The target is an SCP2 sterol-binding domain-containing protein from Actinomycetota. Its binding site is made mostly of helices and neighbouring loops, mixing nonpolar side chains with polar and positively charged ones.

Target sequence: MTTGTSERRRSPAAAFFDDLAGRGCEPLLKNVSGTIRFDLDDGGRVEHWSVSIDEGDVAVSHSRARADAVIRLAKSTFEGMIGGRVNAMAATLRGELVAEGDLSLMTMFQRVFPGPAGT

Starting binder, a 71-residue minibinder: QREKARENAFRWLYSLYEVSVKTNGVDASEAEKYLEKPVSVLLEIPSESFEEAVKKFEKDADKFEKYVAQQ

The two are predicted to dock like this:
């Protein structure tokens, strides 16, 4: 009936977080525990995505509460990262990504992003 | 602005080193070899075209990221 409407409401970023939460347990994060909040700036409006990890068990919410790490960037930059087109460290060097708090947590989390061709 | 961004890139690069050695059991001397090139690029940014430096940094940092992912 209105499939286009549903697709219009789910950005690639939202799809990423929904898919991650839907898996429940992410093997790449099995030794990871903590909370990372992504603040995605979409044309001046900030979306908050809080990712809570308990030894690989992932839960996602829109909480604005304190997190162990807070990652701030444009929504388009984040979508480039989940699409494998933008490297997080390079974005940081460009000033496009600001990470605060427990950077080791984000370092372990970034494994879930698609990387450039693997080796 | 760019100086702070460079410092933040250093922080992230060294976080990858610390996680790899302390959490993933990567040999410290091997991880240090992967640090050499991206660190060198970050130290030379004031003397090079910024966009060229970012591309070099990304290439070298990606090699370190891939090495750690293989461990």
């Amino acid at each position: 009936m209105t499939t286009g409407t549903s697709e219009r409401r789910r950005s690639p970023a939202a799809a990423f977080f929904d898919d991650l939460a839907g898996r429940g347990c992410e093997p790449l994060l099995k030794n990871v525990s903590g909370t990372i909040r992504f603040d995605l700036d979409d044309g001046g409006r900030v979306e908050h995505w809080s990712v809570s990890i308990d030894e690989g068990d992932v839960a996602v919410s829109h909480s604005r509460a304190r997190a162990d790490a807070v990652i701030r960037l444009a929504k388009s930059t984040f979508e480039g990262m989940i699409g494998g087109r933008v490297n997080a460290m390079a974005a940081t060097l460009r000033g496009e990504l600001v990470a605060e708090g427990d950077l080791s947590l984000m370092t372990m989390f970034q494994r879930v992003f698609p990387g450039p061709a693997g080796t | 602005q760019r100086e702070k961004a460079r410092e933040n890139a250093f922080r992230w690069l060294y976080s990858l080193y610390e996680v790899s050695v302390k959490t993933n059991g990567v040999d410290a001397s091997e991880a240090e070899k992967y640090l050499e090139k991206p660190v060198s690029v970050l130290l030379e940014i004031p003397s090079e075209s910024f966009e060229e430096a970012v591309k070099k940094f990304e290439k070298d940092a990606d090699k370190f990221e891939k090495y750690v992912a293989q461990q």

Every structure and outcome here is a computed prediction, and none has been measured in a lab. Each step edits the template, meaning the best design so far. Residues numbered up to 71 are the binder's, and those from 85 upward are the target's.

What happens with arginine in place of Phe57 and leucine in place of Lys66? The design ranks far worse, with no reliable pose. Phe57, in the binder's third helix, rests on the target's Met89, Ala90 and Leu93, while Lys66 only grazes a loop. A charge on that nonpolar patch is a plausible cause, though the edits are not separated.

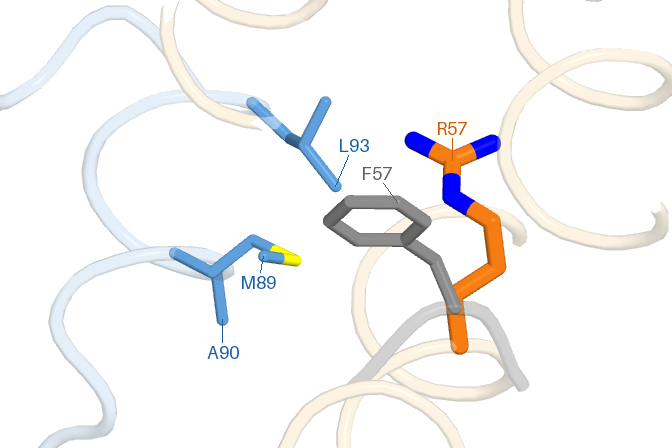
Arginine in place of Phe57 near Met89, Ala90 and Leu93, with the old side chain gray, the new one orange and target residues blue. The close-ups each come from a single predicted structure, whose polar contacts are dashed; the description keeps to bonds found in a majority of the models.

How about arginine in place of Ala9, methionine in place of Leu16 and aspartate in place of Glu65? This also ranks far worse, and its placement is uncertain. In the first helix, Ala9 meets Leu93 and Leu16 meets Met89 and Thr107, while third-helix Glu65 hydrogen-bonds to Asn87 and Gln110. Arginine may crowd Leu93, or the shorter aspartate may fall short of its partners.

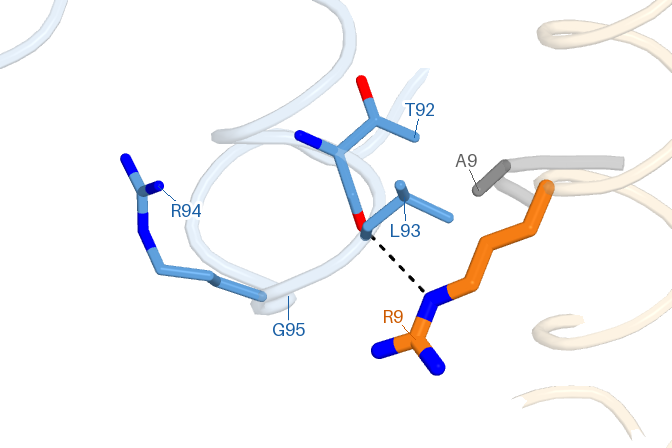
Arginine in place of Ala9, beside target residues Thr92 to Gly95.

What comes of alanine in place of Arg11, isoleucine in place of Glu51 and serine in place of Glu65? The result ranks far worse, without a dependable pose. The edits remove side chains that lie against Leu103, form a salt bridge with Arg94 and hydrogen-bond to Asn87 and Gln110, respectively. Any of these losses could matter.

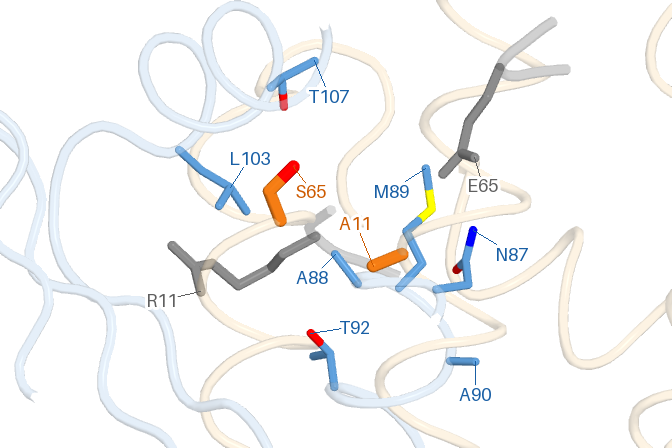
Serine in place of Glu65 and alanine in place of Arg11, overlaid on the template's pose near Asn87, Met89 and Leu103.

And serine in place of Arg6, with glutamine in place of Phe50? The pair ranks far worse, leaving the docking unresolved. Arg6 merely brushes Leu93, and Phe50 leans on Arg94. Losing the aromatic ring might weaken that contact or the binder's own core.

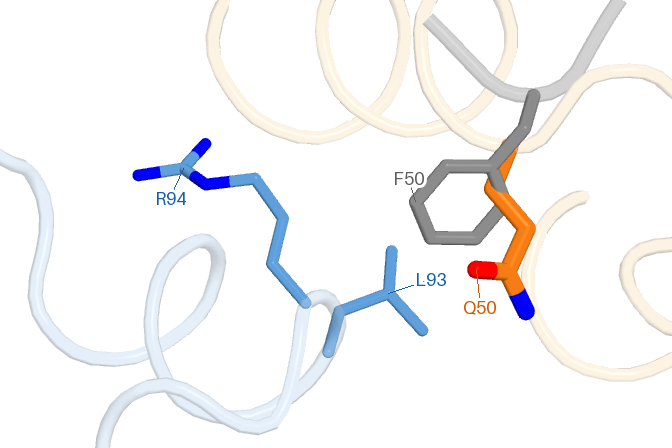
Glutamine in place of Phe50, near Leu93 and Arg94.

What about leucine in place of Ala5 and valine in place of Ala61? The design ranks better and becomes the template. Leu5 keeps the contact with Leu93 and reaches Gly95, while Val61 stays on Met89. Elsewhere, Glu58 gains a salt bridge with Arg94 and a hydrogen bond to the Asn87 backbone, though Phe50 leaves Arg94 and Glu65 leaves Met89. Larger nonpolar side chains may fill the interface more snugly, but neither edit earns the credit alone.

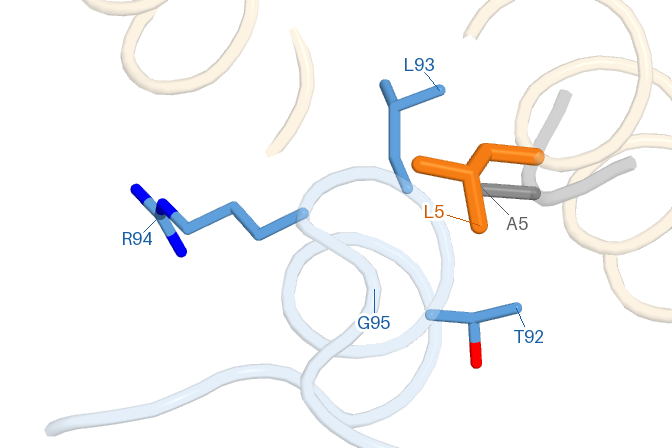
Leucine in place of Ala5, beside target residues Thr92 to Gly95.

How do valine in place of Leu16 and alanine in place of Val41 fare? They rank far worse. Val16 loses leucine's steady contact with Met89 and Thr107, probably because it is shorter, and Leu5 slips off Gly95. Position 41, in the second helix, has no steady target contact either way, but could affect the fold.

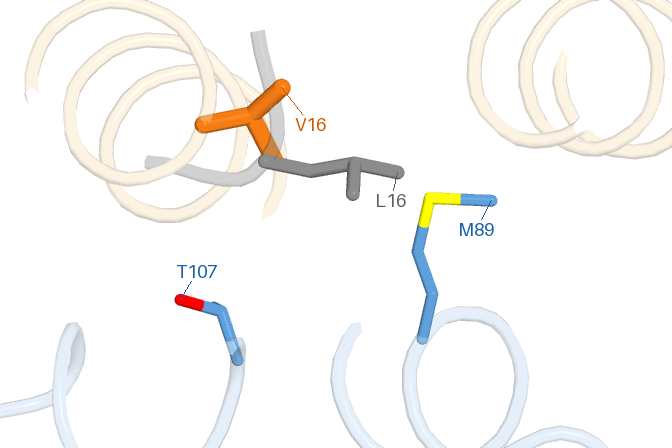
Valine in place of Leu16, with Met89 and Thr107.

What follows from lysine in place of Arg11, isoleucine in place of Trp12 and aspartate in place of Glu58? The variant ranks far worse, with no trustworthy pose. Arg11 hardly meets the target, but Trp12 nestles among Ala88, Met89, Leu97, Ala99, Leu103 and Met106 and hydrogen-bonds to Gln110. Isoleucine may fill that pocket poorly, and aspartate may miss Arg94.

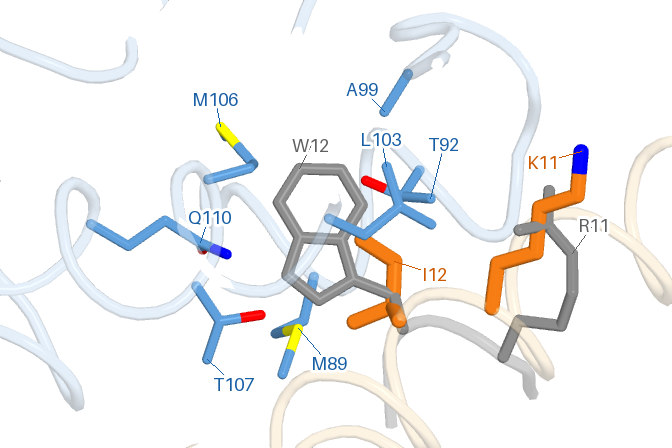
Isoleucine in place of Trp12 and lysine in place of Arg11, near Met89, Leu103, Met106 and Gln110.

What does glutamine in place of Val54 do by itself? It ranks far worse, and the model cannot settle on a pose. Val54 sits against Ala90, Leu93 and Arg94. In this template, a longer, polar side chain apparently cannot stand in for that compact contact.

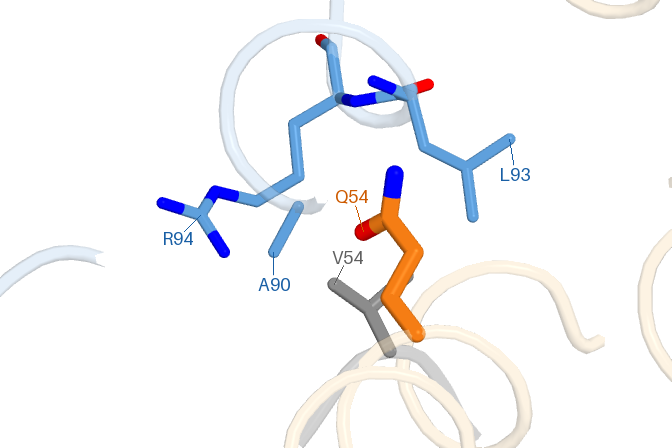
Glutamine in place of Val54, near Ala90, Leu93 and Arg94.

And lysine in place of Arg6? The ranking is about the same, so the template stays. Both side chains touch Leu93, presumably through the hydrocarbon stem they have in common.

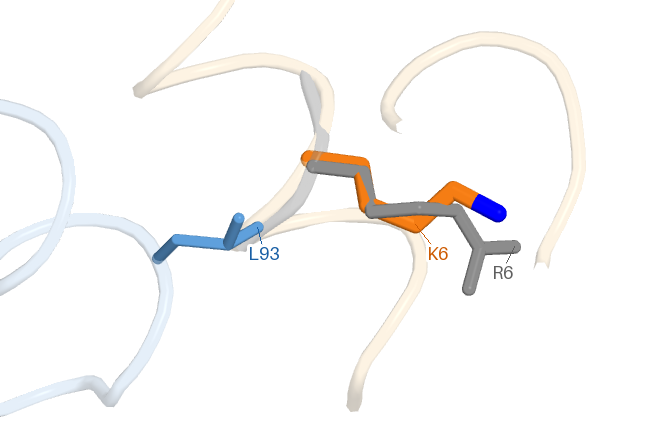
Lysine in place of Arg6, beside Leu93.

What if lysine in place of Arg6 comes with tyrosine in place of Phe57? The combination ranks far worse and has no convincing pose. Since the lysine is neutral alone, tyrosine is the likely cause. Its hydroxyl may be unwelcome where Phe57 meets Met89, Ala90 and Leu93.

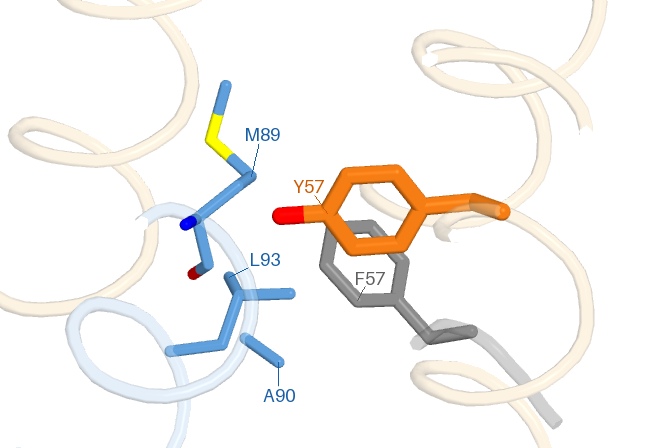
Tyrosine in place of Phe57, near Met89, Ala90 and Leu93.

How about glutamine in place of Leu16 and arginine in place of Glu51? Together they rank far worse, with the placement in doubt. Glutamine makes the contact with Met89 and Thr107 polar, and arginine puts a like charge where Glu51 pairs with Arg94. Either could be responsible.

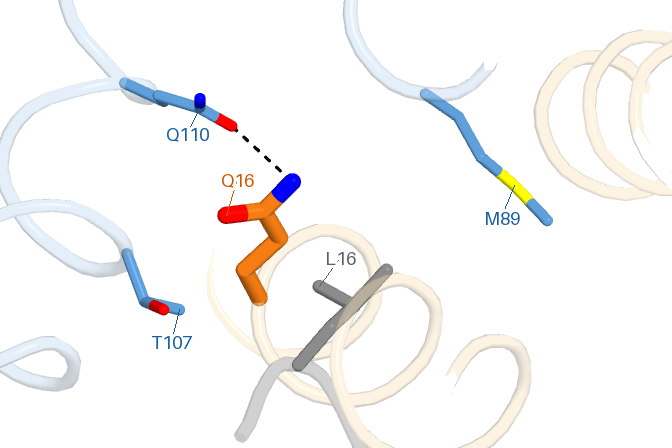
Glutamine in place of Leu16, near Met89, Thr107 and Gln110.

What results from isoleucine in place of Leu13, leucine in place of Glu58 and glutamine in place of Asp62? This set ranks far worse and yields no reliable pose. In the template, Leu13 touches Met89, Glu58 pairs with Arg94, and Asp62 hydrogen-bonds to Asn87 beside Pro116. Leucine cannot form Glu58's salt bridge, which may be part of the cost.

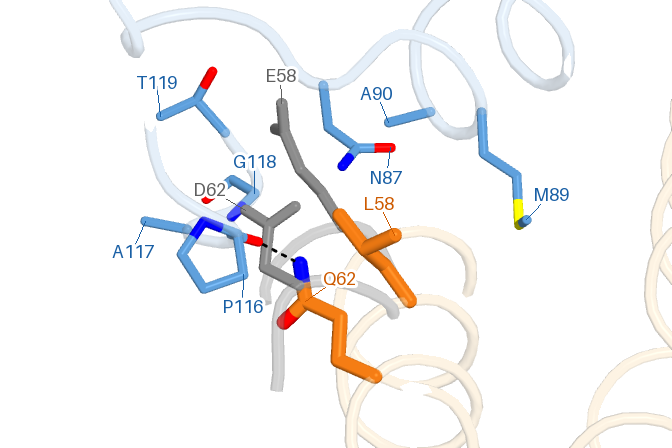
Leucine in place of Glu58 and glutamine in place of Asp62, near Asn87, Ala90 and Pro116.

And isoleucine in place of Val54, phenylalanine in place of Glu58 and leucine in place of Glu65? Again the design ranks far worse, its docking uncertain. Isoleucine adds bulk beside Leu93, and both glutamates give up their hydrogen bonds to Asn87. That polar part of the site seems ill suited to greasy replacements.

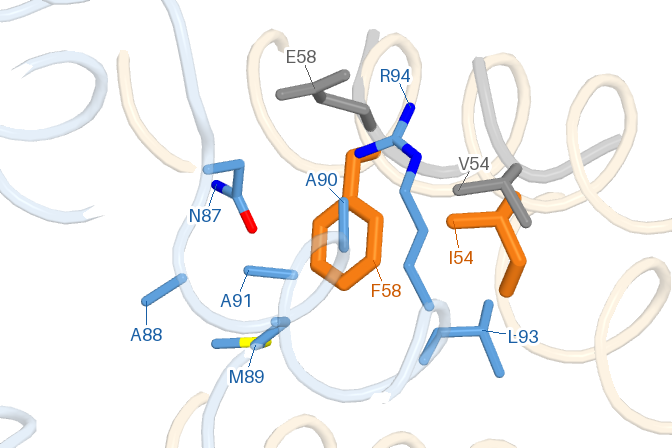
Phenylalanine in place of Glu58 and isoleucine in place of Val54, overlaid on the template's pose near Asn87, Ala90, Leu93 and Arg94.

How do tryptophan in place of Val54 and leucine in place of Lys66 fare? They rank far worse, and no clear pose emerges. The large ring may not fit against Ala90, Leu93 and Arg94, but replacing Lys66, which now touches Thr119, could also contribute.

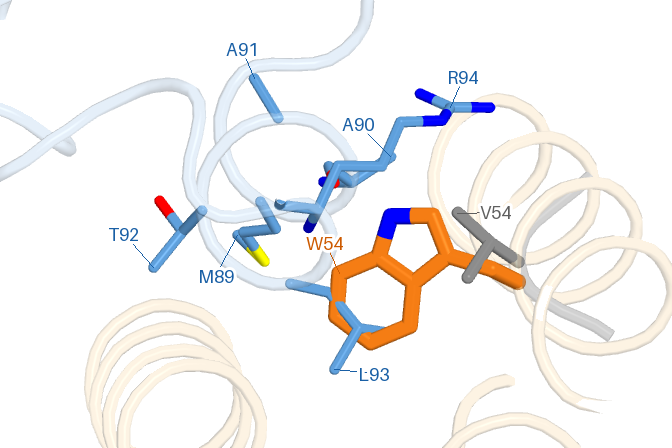
Tryptophan in place of Val54, overlaid on the template's pose beside target residues Met89 to Arg94.

What does arginine in place of Ala69 do? It ranks better and is carried forward. Ala69, near the end of the third helix, has no steady target contact. Arg69 hydrogen-bonds to the backbones of Gln110 and Phe113 and lies against Arg111 and Gly115. These new contacts seem to outweigh the like charge of nearby Arg111.

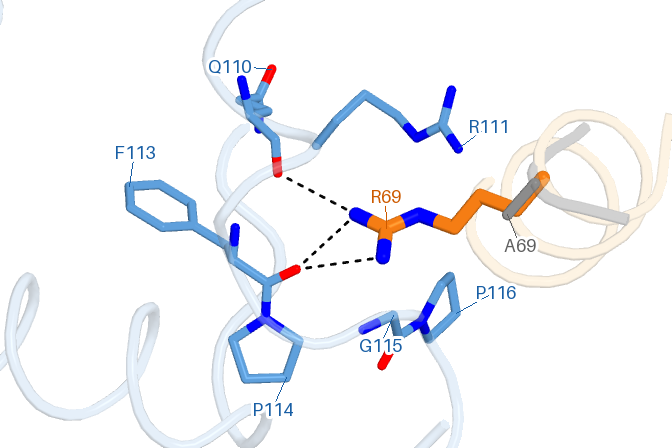
Arginine in place of Ala69, near Gln110, Arg111, Phe113 and Gly115.

What about alanine in place of Asn8, glutamine in place of Val54 and glutamate in place of Lys63? The design ranks better, and all three edits join the template. Gln54 keeps contact with Leu93 and Arg94 and hydrogen-bonds to the Leu93 backbone, although Glu51's salt bridge disappears. Position 8 still only grazes Thr92, and position 63 has no steady contact. The same glutamine ranks far worse alone in the earlier template, so it appears to depend on Arg69 or its companion edits; the contacts do not show how.

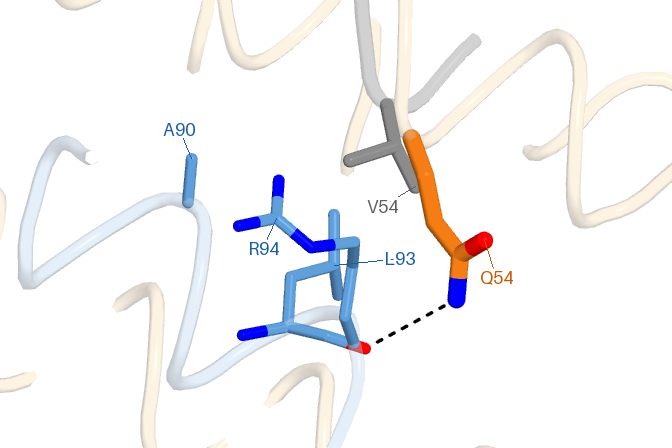
Glutamine in place of Val54, near Ala90, Leu93 and Arg94.

What happens with phenylalanine in place of Trp12 and asparagine in place of Asp62? The design ranks about level, and the template is kept. Phe12 still meets Ala88, Met89, Met106 and Gln110, but loses Leu97, Ala99, Leu103 and the hydrogen bond. Asn62 preserves the contacts with Asn87 and Pro116. A smaller aromatic ring therefore seems adequate, at least in this pairing.

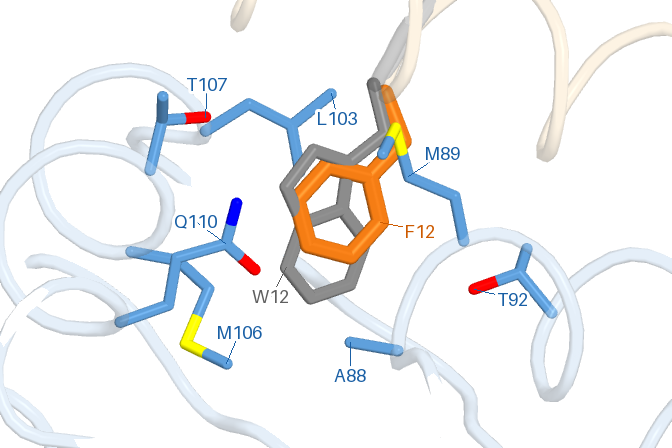
Phenylalanine in place of Trp12, near Ala88, Met89, Met106 and Gln110.

The best design overall carries Leu5, Ala8, Gln54, Val61, Glu63 and Arg69. It ranks far better than the start, and its predicted interface is confident.

Final sequence: QREKLREAAFRWLYSLYEVSVKTNGVDASEAEKYLEKPVSVLLEIPSESFEEAQKKFEKDVDEFEKYVRQQ

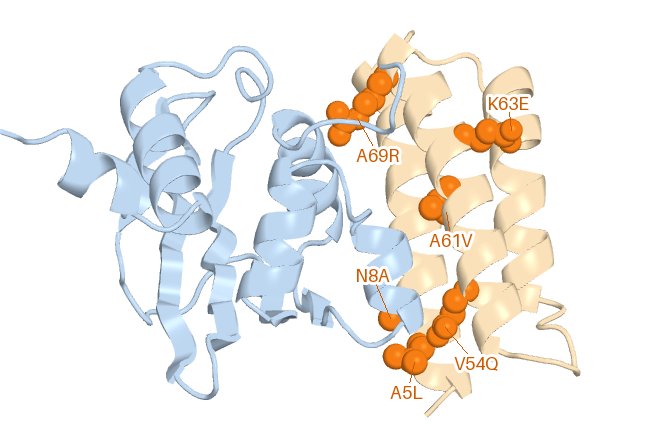
The final complex, with the target pale blue, the binder pale orange and the changed side chains as orange spheres.

The predictions favor a binder that covers the target's Met89 and Leu93 with nonpolar side chains: Leu5, Ala9, Leu13, Leu16, Phe57 and Val61. They also favor an aromatic ring at position 12, in the pocket by Met106. Around this centre they prefer polar partners, with Glu58 for Arg94, aspartate or asparagine at 62 and Glu65 for Asn87, and Arg69 for the backbones of Gln110 and Phe113. Position 54 takes valine or, in the right context, glutamine.

The predictions argue against a hydroxyl or charge at 57, a shorter or polar residue at 16, great bulk at 9 or 54, and shortened or nonpolar replacements at 58 and 65. Most of these warnings come from combined edits, so they are less certain for any single position.